One leucine sits at the heart of this site. It lies on a strand of the target, and residues from two separate loops of the binder gather around it. The target is deoxyuridine 5'-triphosphate nucleotidohydrolase (dUTPase) from Nosematidae, an enzyme that breaks down dUTP and so helps keep uracil out of DNA. The binder is a nanobody. Both chains are numbered sequentially as shown, not by an antibody scheme.

Target sequence: MKILIEVLEGGKKPVYENGIYKCFVSKNSEIPPNSGGLVPMGIRIKVPNTHFINVCGSMFRSVAGVGDSDYRGPMYFIVYNNTCEPLKFKKGDQAGYFVVIKIKTPPIELLK

Starting nanobody: QVQLVESGGGSVQAGGSLRLSCAASGSTDGILIYGWFRQAPGKEREGVAALIKSIGDPYYANSVKGRFTVSLDNAKNTVYLQMNSLKPEDTALYYCAAVKEFTGSFLDPKEYDYWGQGTQVTVSA

Computed backbone of the complex, before any changes:
């Protein structure tokens, strides 16, 4: 199995370490106080339909779907800034990571 | 290119409800976010709500949380804004917006590339 990565302008290849794939900010970004927004990763990710990607970090999610998603667009961190200060990200900052999870689809059986 | 056409505006008394629609056409497959914005006379255009198309996650301005709901009908490429418990302060020209590549705040109008013509909402006391 291979993870296919396209590196976009300002992006870089995720770094594997101990079961996670570290991801990086591709463009200087700022999320104002008490607001939400997106911070670009600068990559597209494709995994086999037997798996899906879960983007992790306490405040981060991706806009990409799981495994068999039709989404082919660039990946983003979804950021919620619950503080009174701007959250600033510089290009190249590690802002999160993803893990790859195998999907099992067993048949459903009713209990009796 | 993406075309956006709003409808559903009108006049209502305070406490009433309205539902706005935004029909998207053209090259809509690449849209990342739909946004709703509004502009009252003499004021700057402000963000009201946003929706991430791929996962259906909404985001709301604090002034409308709990009163407004944004949703998407993917089959019709139509974004809705359900506005409940309307106040006179909600009176504005409401715009639908969309963008294919984004960074920054969901409610920043400078980040959106495609805009509708707007639909007027008037809330009387």
């Amino acid at each position: 199995m291979k993870i296919l990565i396209e590196v976009l302008e300002g992006g870089k290849k995720p770094v594997y370490e101990n079961g996670i794939y570290k991801c990086f900010v591709s463009k200087n970004s700022e999320i104002p106080p008490n607001s939400g927004g997106l911070v670009p990763m600068g990559i597209r990710i494709k995994v086999p339909n037997t798996h899906f990607i879960n983007v992790c970090g306490s405040m981060f999610r991706s806009v990409a779907g799981v495994g068999d998603s039709d989404y082919r667009g660039p990946m983003y961190f979804i950021v919620y800034n619950n503080t009174c200060e701007p959250l600033k990200f510089k290009k190249g900052d590690q802002a999160g990571y993803f893990v790859v999870i195998k999907i099992k689809t067993p048949p459903i059986e009713l209990l009796k | 290119q993406v075309q956006l056409v709003e409808s559903g505006g009108g006049s209502v008394q305070a406490g009433g409800s309205l539902r706005l629609s935004c029909a998207a056409s053209g090259s809509t497959d690449g849209i990342l976010i739909y946004g709703w914005f509004r502009q009252a006379p003499g004021k700057e255009r402000e963000g009201v709500a946003a929706l991430i198309k791929s996962i259906g996650d909404p985001y709301y301005a604090n002034s409308v949380k709990g009163r407004f709901t944004v949703s998407l009908d993917n089959a019709k490429n139509t974004v809705y804004l359900q506005m409940n418990s309307l106040k006179p302060e909600d009176t504005a020209l409401y715009y639908c917006a969309a963008v294919k590549e984004f960074t920054g705040s969901f409610l920043d109008p400078k980040e959106y590339d495609y805009w509708g013509q707007g639909t007027q909402v008037t809330v009387s006391a």

The leucine is the target's L38. In the starting model, the binder's L32 and I33 (CDR1) and F102 and F106 (CDR3) pack against it, while the binder's G104 pairs with it backbone to backbone. Around it, the binder's I52 (CDR2) rests on the target's I78, and Y59 (CDR2) covers the target's S35, G36 and Y80. The binder's T103 and S105 (CDR3) reach the target's K27, S29, P40 and P32. Structures and outcomes alike are computed predictions of interface quality, with no experiment behind them. Each step below tries a mutation on the current lead, which at first is the starting design.

Q: What does I33S, in CDR1, do to the starting design?

A: It is predicted to bind far worse, so the starting design remains the current lead. I33 packs on the target's L38. With S33 the model finds no placement it can trust, so no new contacts can be read. A likely reason is that serine is small and polar, a poor replacement for a greasy side chain facing a leucine.

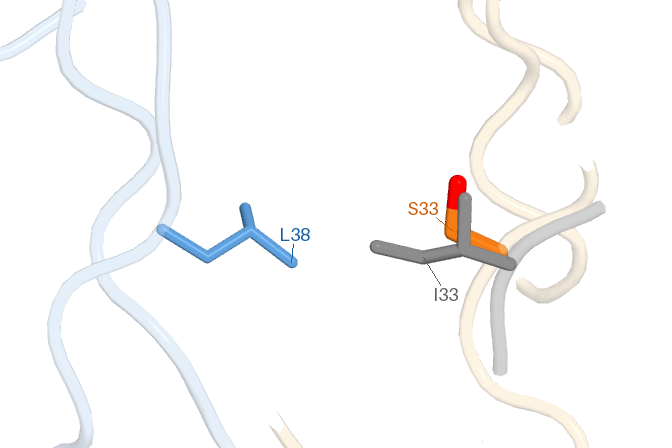
I33S on the binder, with the old side chain in gray, the new one in orange and the target's L38 in blue. In every panel, a dashed line is a polar contact in that particular model; the text goes by what most predictions agree on, which may be fewer bonds.

Q: What does T103N, in CDR3, do?

A: The predicted effect is positive, and T103N is carried forward in the new current lead. T103 packs on the target's K27 and P40 and hydrogen-bonds to S29. N103 keeps the bond to S29, adds a side-chain hydrogen bond to the backbone of N28, and packs on S29 and P40. The gain probably comes from asparagine's polar amide, which suits this polar edge of the site.

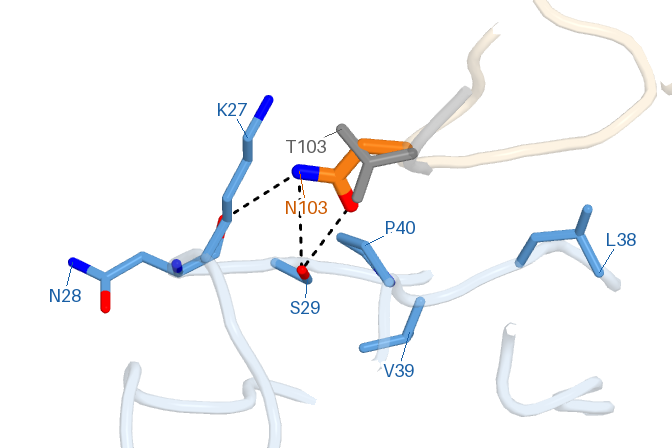
T103N on the binder, with the target's K27, N28, S29, L38, V39 and P40.

Q: How does F106Y, further along CDR3, compare with the current lead?

A: It is expected to reduce affinity by a wide margin, and the lead is unchanged. F106 packs on the target's G36, G37 and L38, and its backbone pairs with that of G36. Y106 has no reliable modelled position. Tyrosine is still aromatic, so the added polar hydroxyl may be what this mostly nonpolar surface disfavors.

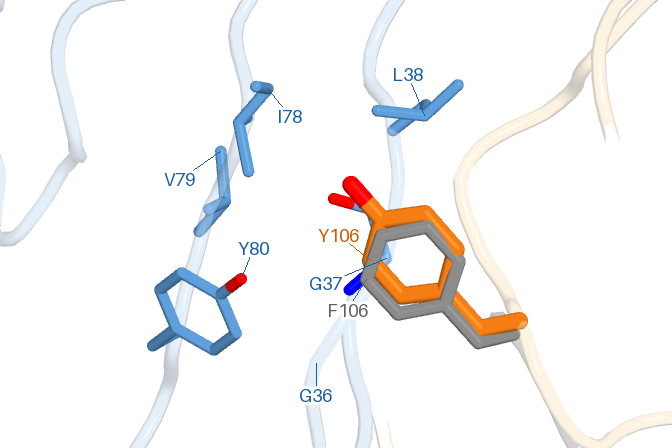
F106Y laid onto the earlier design's pose, with the target's G36, G37, L38, I78, V79 and Y80.

Q: And F106T, at the same position?

A: The model again predicts a large loss, and the current lead stays in place. The contacts at stake are the same: packing on the target's G36, G37 and L38, plus the backbone pairing with G36. T106 gets no dependable placement. Threonine is smaller than phenylalanine, more polar and not aromatic, so it probably cannot replace the broad nonpolar face.

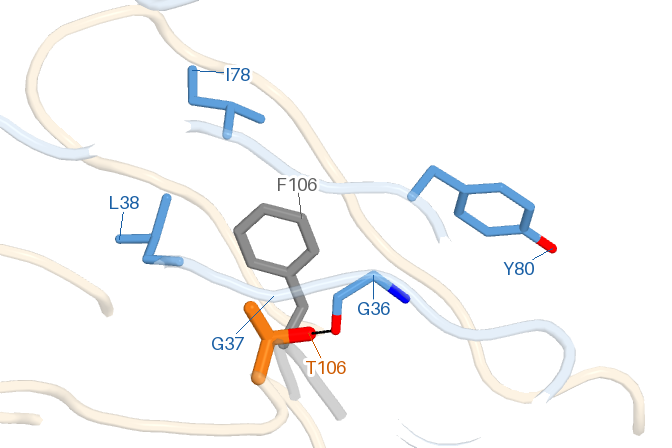
F106T on the binder, with the target's G36, G37, L38, I78 and Y80.

Q: What follows from K100G, near the start of CDR3?

A: This mutation is predicted to destabilize the complex, and it is not kept. The contacts don't explain why: K100 only grazes the target's Y76, and G100 does the same. The step removes a long, positively charged side chain, but nothing in the model ties that charge to a partner on the target.

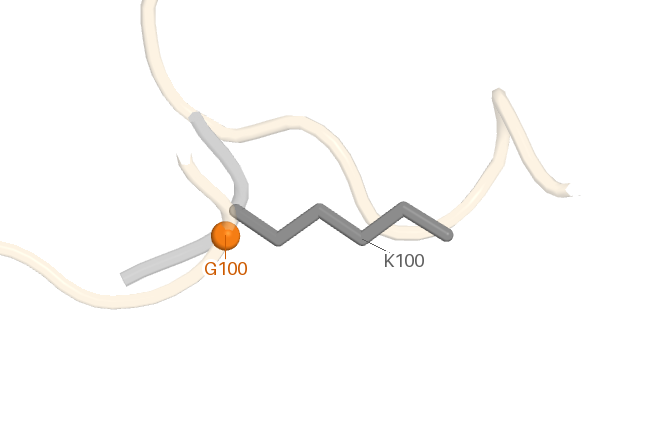
K100G on the binder, with no target residue close enough to be drawn.

Q: What does I52P, in CDR2, do?

A: It is less likely to bind, by the model, and the current lead holds. I52 packs on the target's I78, whereas P52 has no lasting contact with the target. Elsewhere, the binder's L32 loses its packing on L38, while its I55 gains packing on Y76. Proline has a smaller nonpolar side chain than isoleucine, which may be why the contact with I78 is lost.

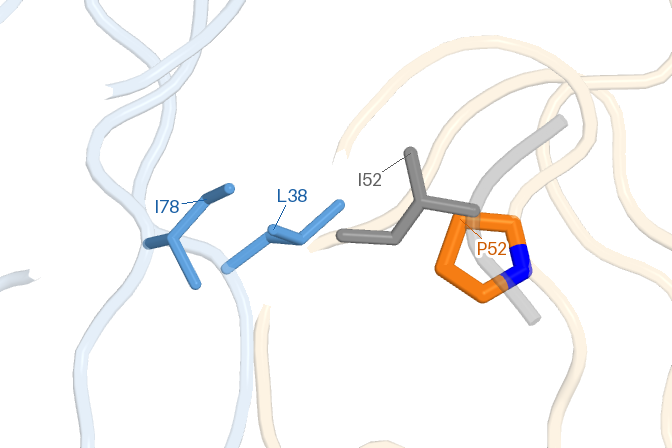
I52P on the binder, with the target's L38 and I78.

Q: What does G104Q, in the middle of CDR3, do?

A: The predicted effect is strongly negative, so G104 stays. This glycine has no side chain; its contribution is a backbone-to-backbone hydrogen bond with the target's L38. Q104 cannot be placed with confidence. The likely problem is bulk, since glutamine puts a sizeable side chain where there was none.

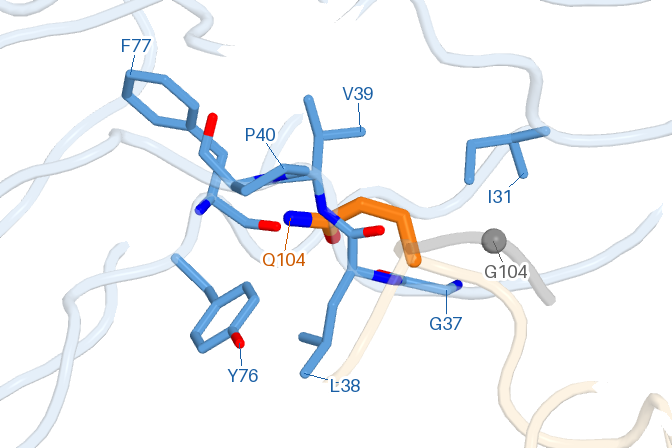
G104Q laid onto the earlier design's pose, with the target's I31, G37, L38, V39, P40, Y76 and F77.

Q: What does D29P, in CDR1, do?

A: It is predicted to stabilize the complex, and it joins T103N in the new current lead. The contacts give no explanation, because neither D29 nor P29 holds a steady contact with the target. The mutation swaps a negatively charged side chain for a rigid, uncharged one, but how that helps remains open.

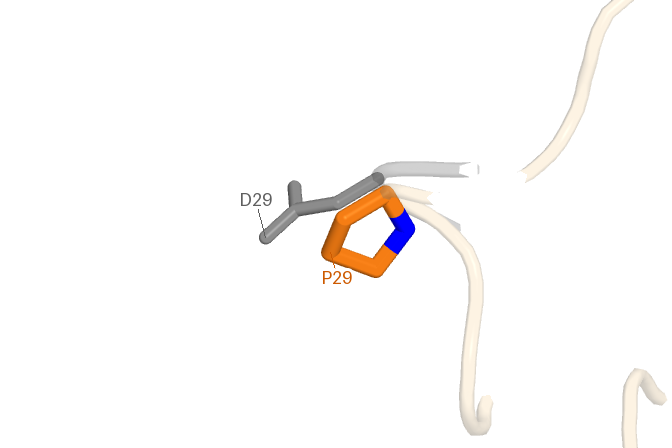
D29P on the binder, with no target residue close enough to be drawn.

Q: What does S105V, in CDR3, do to this lead?

A: It is predicted to bind worse, and S105 is retained. Both S105 and V105 pack on the target's P32, so the direct contact survives. Nearby, the binder's N103 loses its packing on S29, while F106 gains packing on Y80. Valine is bulkier than serine and cannot hydrogen-bond through its side chain; the extra bulk may disturb the neighboring N103.

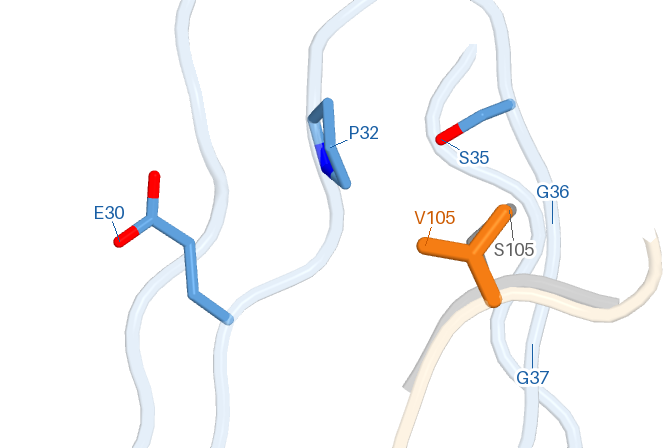
S105V on the binder, with the target's E30, P32, S35, G36 and G37.

Q: What does E101L, in CDR3, do?

A: A large loss of affinity is expected, and the current lead carries on unchanged. E101 makes only slight contact with the target's Y76, and L101 has no trustworthy position. So small a contact doesn't account for so large an effect. The mutation trades a negative charge for a greasy side chain, but the model doesn't show why that matters.

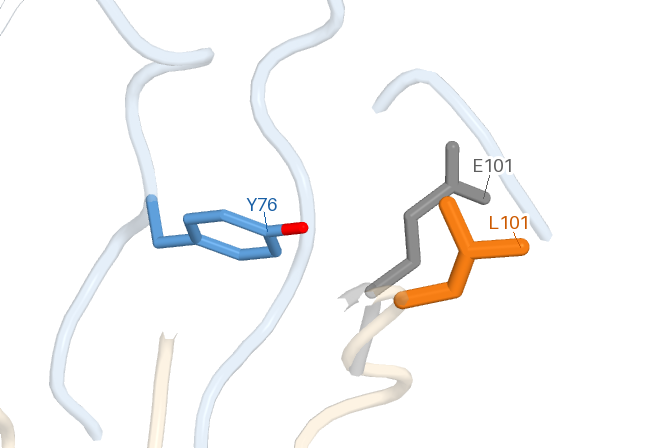
E101L laid onto the earlier design's pose, with the target's Y76.

Q: What does F102L, the next residue along, do?

A: This one is more likely to bind, by the model, and F102L is added to the current lead beside T103N and D29P. F102 packs on the target's L38 and makes a hydrogen bond to Y76 through its own backbone. L102 keeps the packing, but the bond to Y76 is no longer seen. Leucine is still nonpolar, which fits the surviving contact with L38; the contacts alone don't show why it should be better.

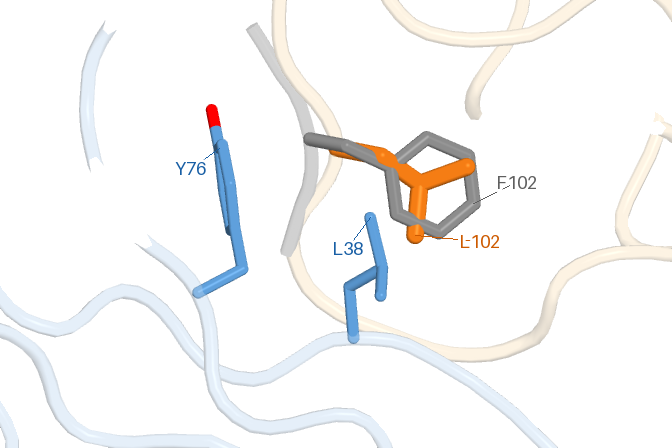
F102L on the binder, with the target's L38 and Y76.

Q: What does G104M do on the updated lead?

A: It is predicted to destabilize the complex severely, so the glycine stays. As before, G104 offers a backbone-to-backbone hydrogen bond with the target's L38, and the model has no firm placement for M104. Methionine is nonpolar, unlike glutamine, yet both are far larger than glycine, so size is the likelier obstacle.

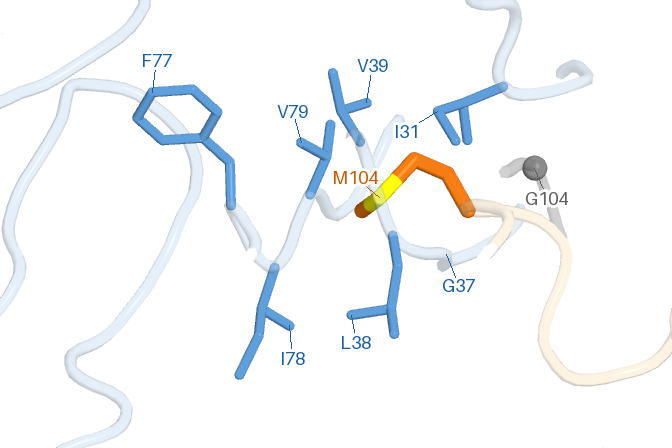
G104M laid onto the earlier design's pose, with the target's I31, G37, L38, V39, F77, I78 and V79.

Q: And G104F?

A: Affinity is expected to fall sharply here too, and the current lead is kept. The backbone pairing with the target's L38 is again what G104 supplies, and F104 cannot be modelled reliably. An aromatic ring is also much bulkier than glycine, in keeping with a site that has little room for a side chain here.

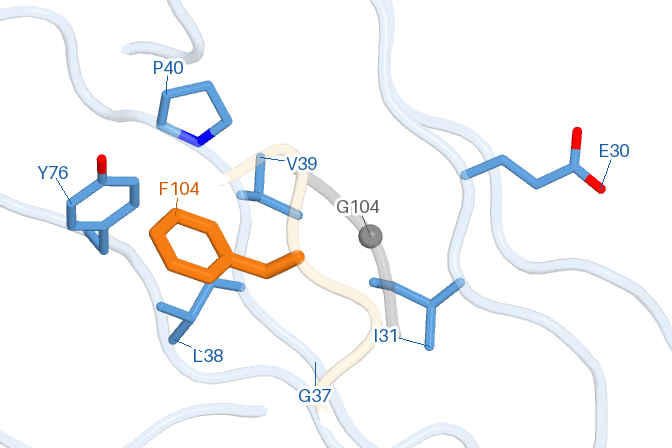
G104F laid onto the earlier design's pose, with the target's E30, I31, G37, L38, V39, P40 and Y76.

Q: What does S105G do?

A: The predicted effect is negative, and S105 remains. S105 packs on the target's P32; G105 only skims E30, I31, P32, G36 and G37. The binder's N103 also changes, losing its hydrogen bond to S29 and its packing there while gaining packing on K27. Glycine has no side chain to rest on P32, which probably weakens this part of the interface.

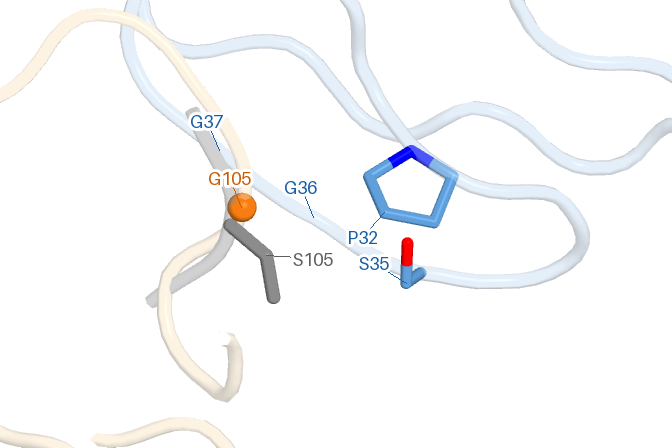
S105G on the binder, with the target's P32, S35, G36 and G37.

Q: What does N103L do?

A: It is predicted to bind far worse, and N103 is kept. N103 hydrogen-bonds to S29 and to the backbone of N28 on the target, and packs on S29 and P40. L103 packs on K27 and P40 but makes neither bond. New contacts by the binder's S105 with the backbone of G36, and by F106 with Y80, don't rescue it. Leucine's side chain cannot hydrogen-bond, which likely explains much of the loss.

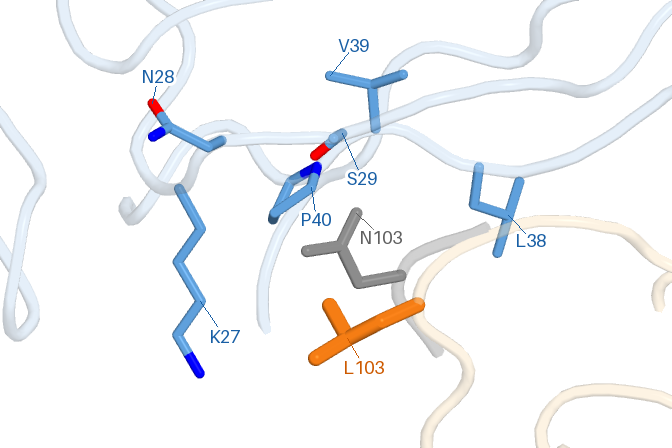
N103L on the binder, with the target's K27, N28, S29, L38, V39 and P40.

Q: What does N103H do?

A: It is expected to reduce affinity, though less drastically than N103L, and the lead does not change. H103 packs on the target's K27 and P40, and the hydrogen bonds to S29 and the N28 backbone are gone. Histidine is polar, but its ring differs in size and shape from asparagine's amide, so polarity alone is probably not enough.

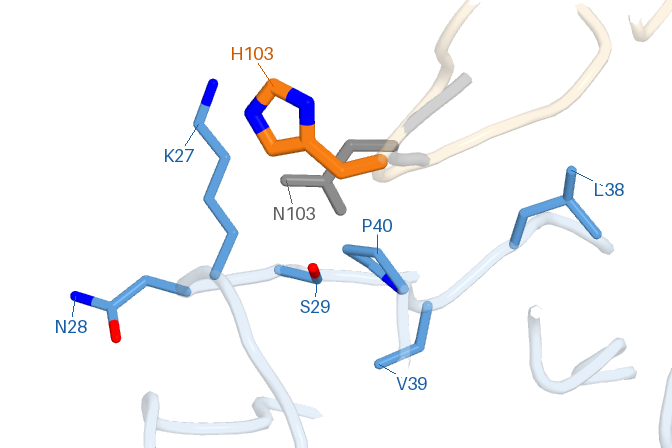
N103H on the binder, with the target's K27, N28, S29, L38, V39 and P40.

Q: What does N103P do?

A: The model predicts a large drop in binding, and the current lead stands. The same two hydrogen bonds and the packing on the target's S29 and P40 are at stake, and P103 has no confident position. Proline's side chain cannot hydrogen-bond, so it could not replace what asparagine does here.

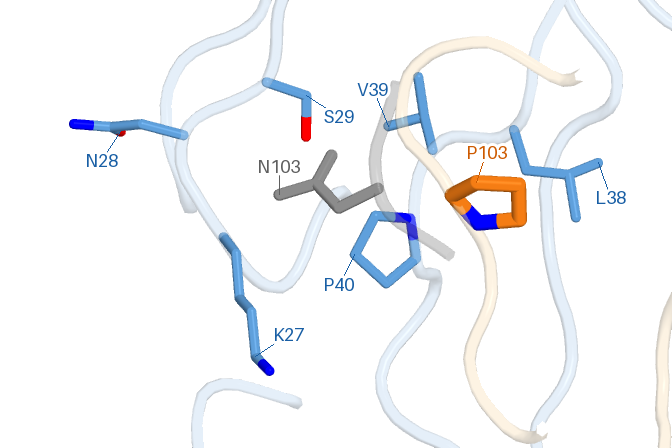
N103P laid onto the earlier design's pose, with the target's K27, N28, S29, L38, V39 and P40.

The overall best is therefore the design carrying D29P + F102L + T103N, and it is predicted to bind far better than the starting design.

Best design: QVQLVESGGGSVQAGGSLRLSCAASGSTPGILIYGWFRQAPGKEREGVAALIKSIGDPYYANSVKGRFTVSLDNAKNTVYLQMNSLKPEDTALYYCAAVKELNGSFLDPKEYDYWGQGTQVTVSA

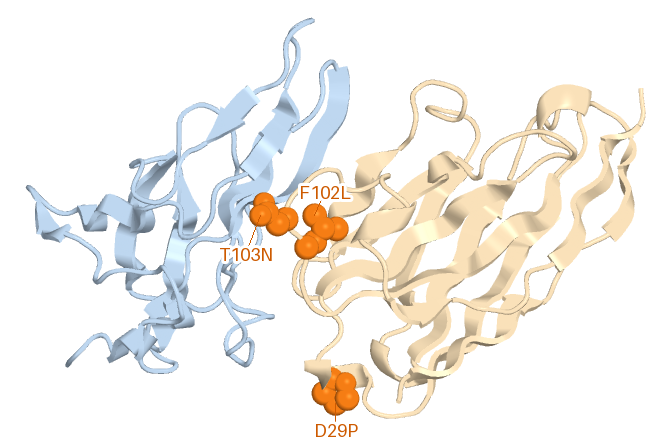
The whole final complex, target in pale blue and binder in pale orange, with the side chains that differ from the start as orange spheres.

What does this target want from a binder? The predictions favor a nonpolar center around the target's L38. Position 33 appears to need a greasy side chain rather than serine, and position 102 does better with leucine than with phenylalanine. Position 106 favors phenylalanine; both a tyrosine and a threonine are costly. At position 52, isoleucine against the target's I78 is preferred to proline.

Beside that center, the predictions favor a side chain that can hydrogen-bond to the target's S29 and the N28 backbone. Asparagine at position 103 does this, and it is predicted to beat threonine, leucine, histidine and proline. Position 104 should stay glycine, since polar, nonpolar and aromatic replacements all fare badly. Position 105 favors serine over both the larger valine and the smaller glycine.

Some lessons are less clear. Proline at 29 helps, while losing K100 or E101 hurts, without contacts that explain it. The final model also shows a salt bridge between the binder's D57 and the target's R61, but no step isolates its value. The binder's L32 and Y59 make sizeable modelled contacts that no mutation tests directly, so keeping them is the cautious choice. Above all, the predictions advise against adding bulk at 104, polar groups at 33 or 106, or a side chain at 103 that gives up its hydrogen bonds.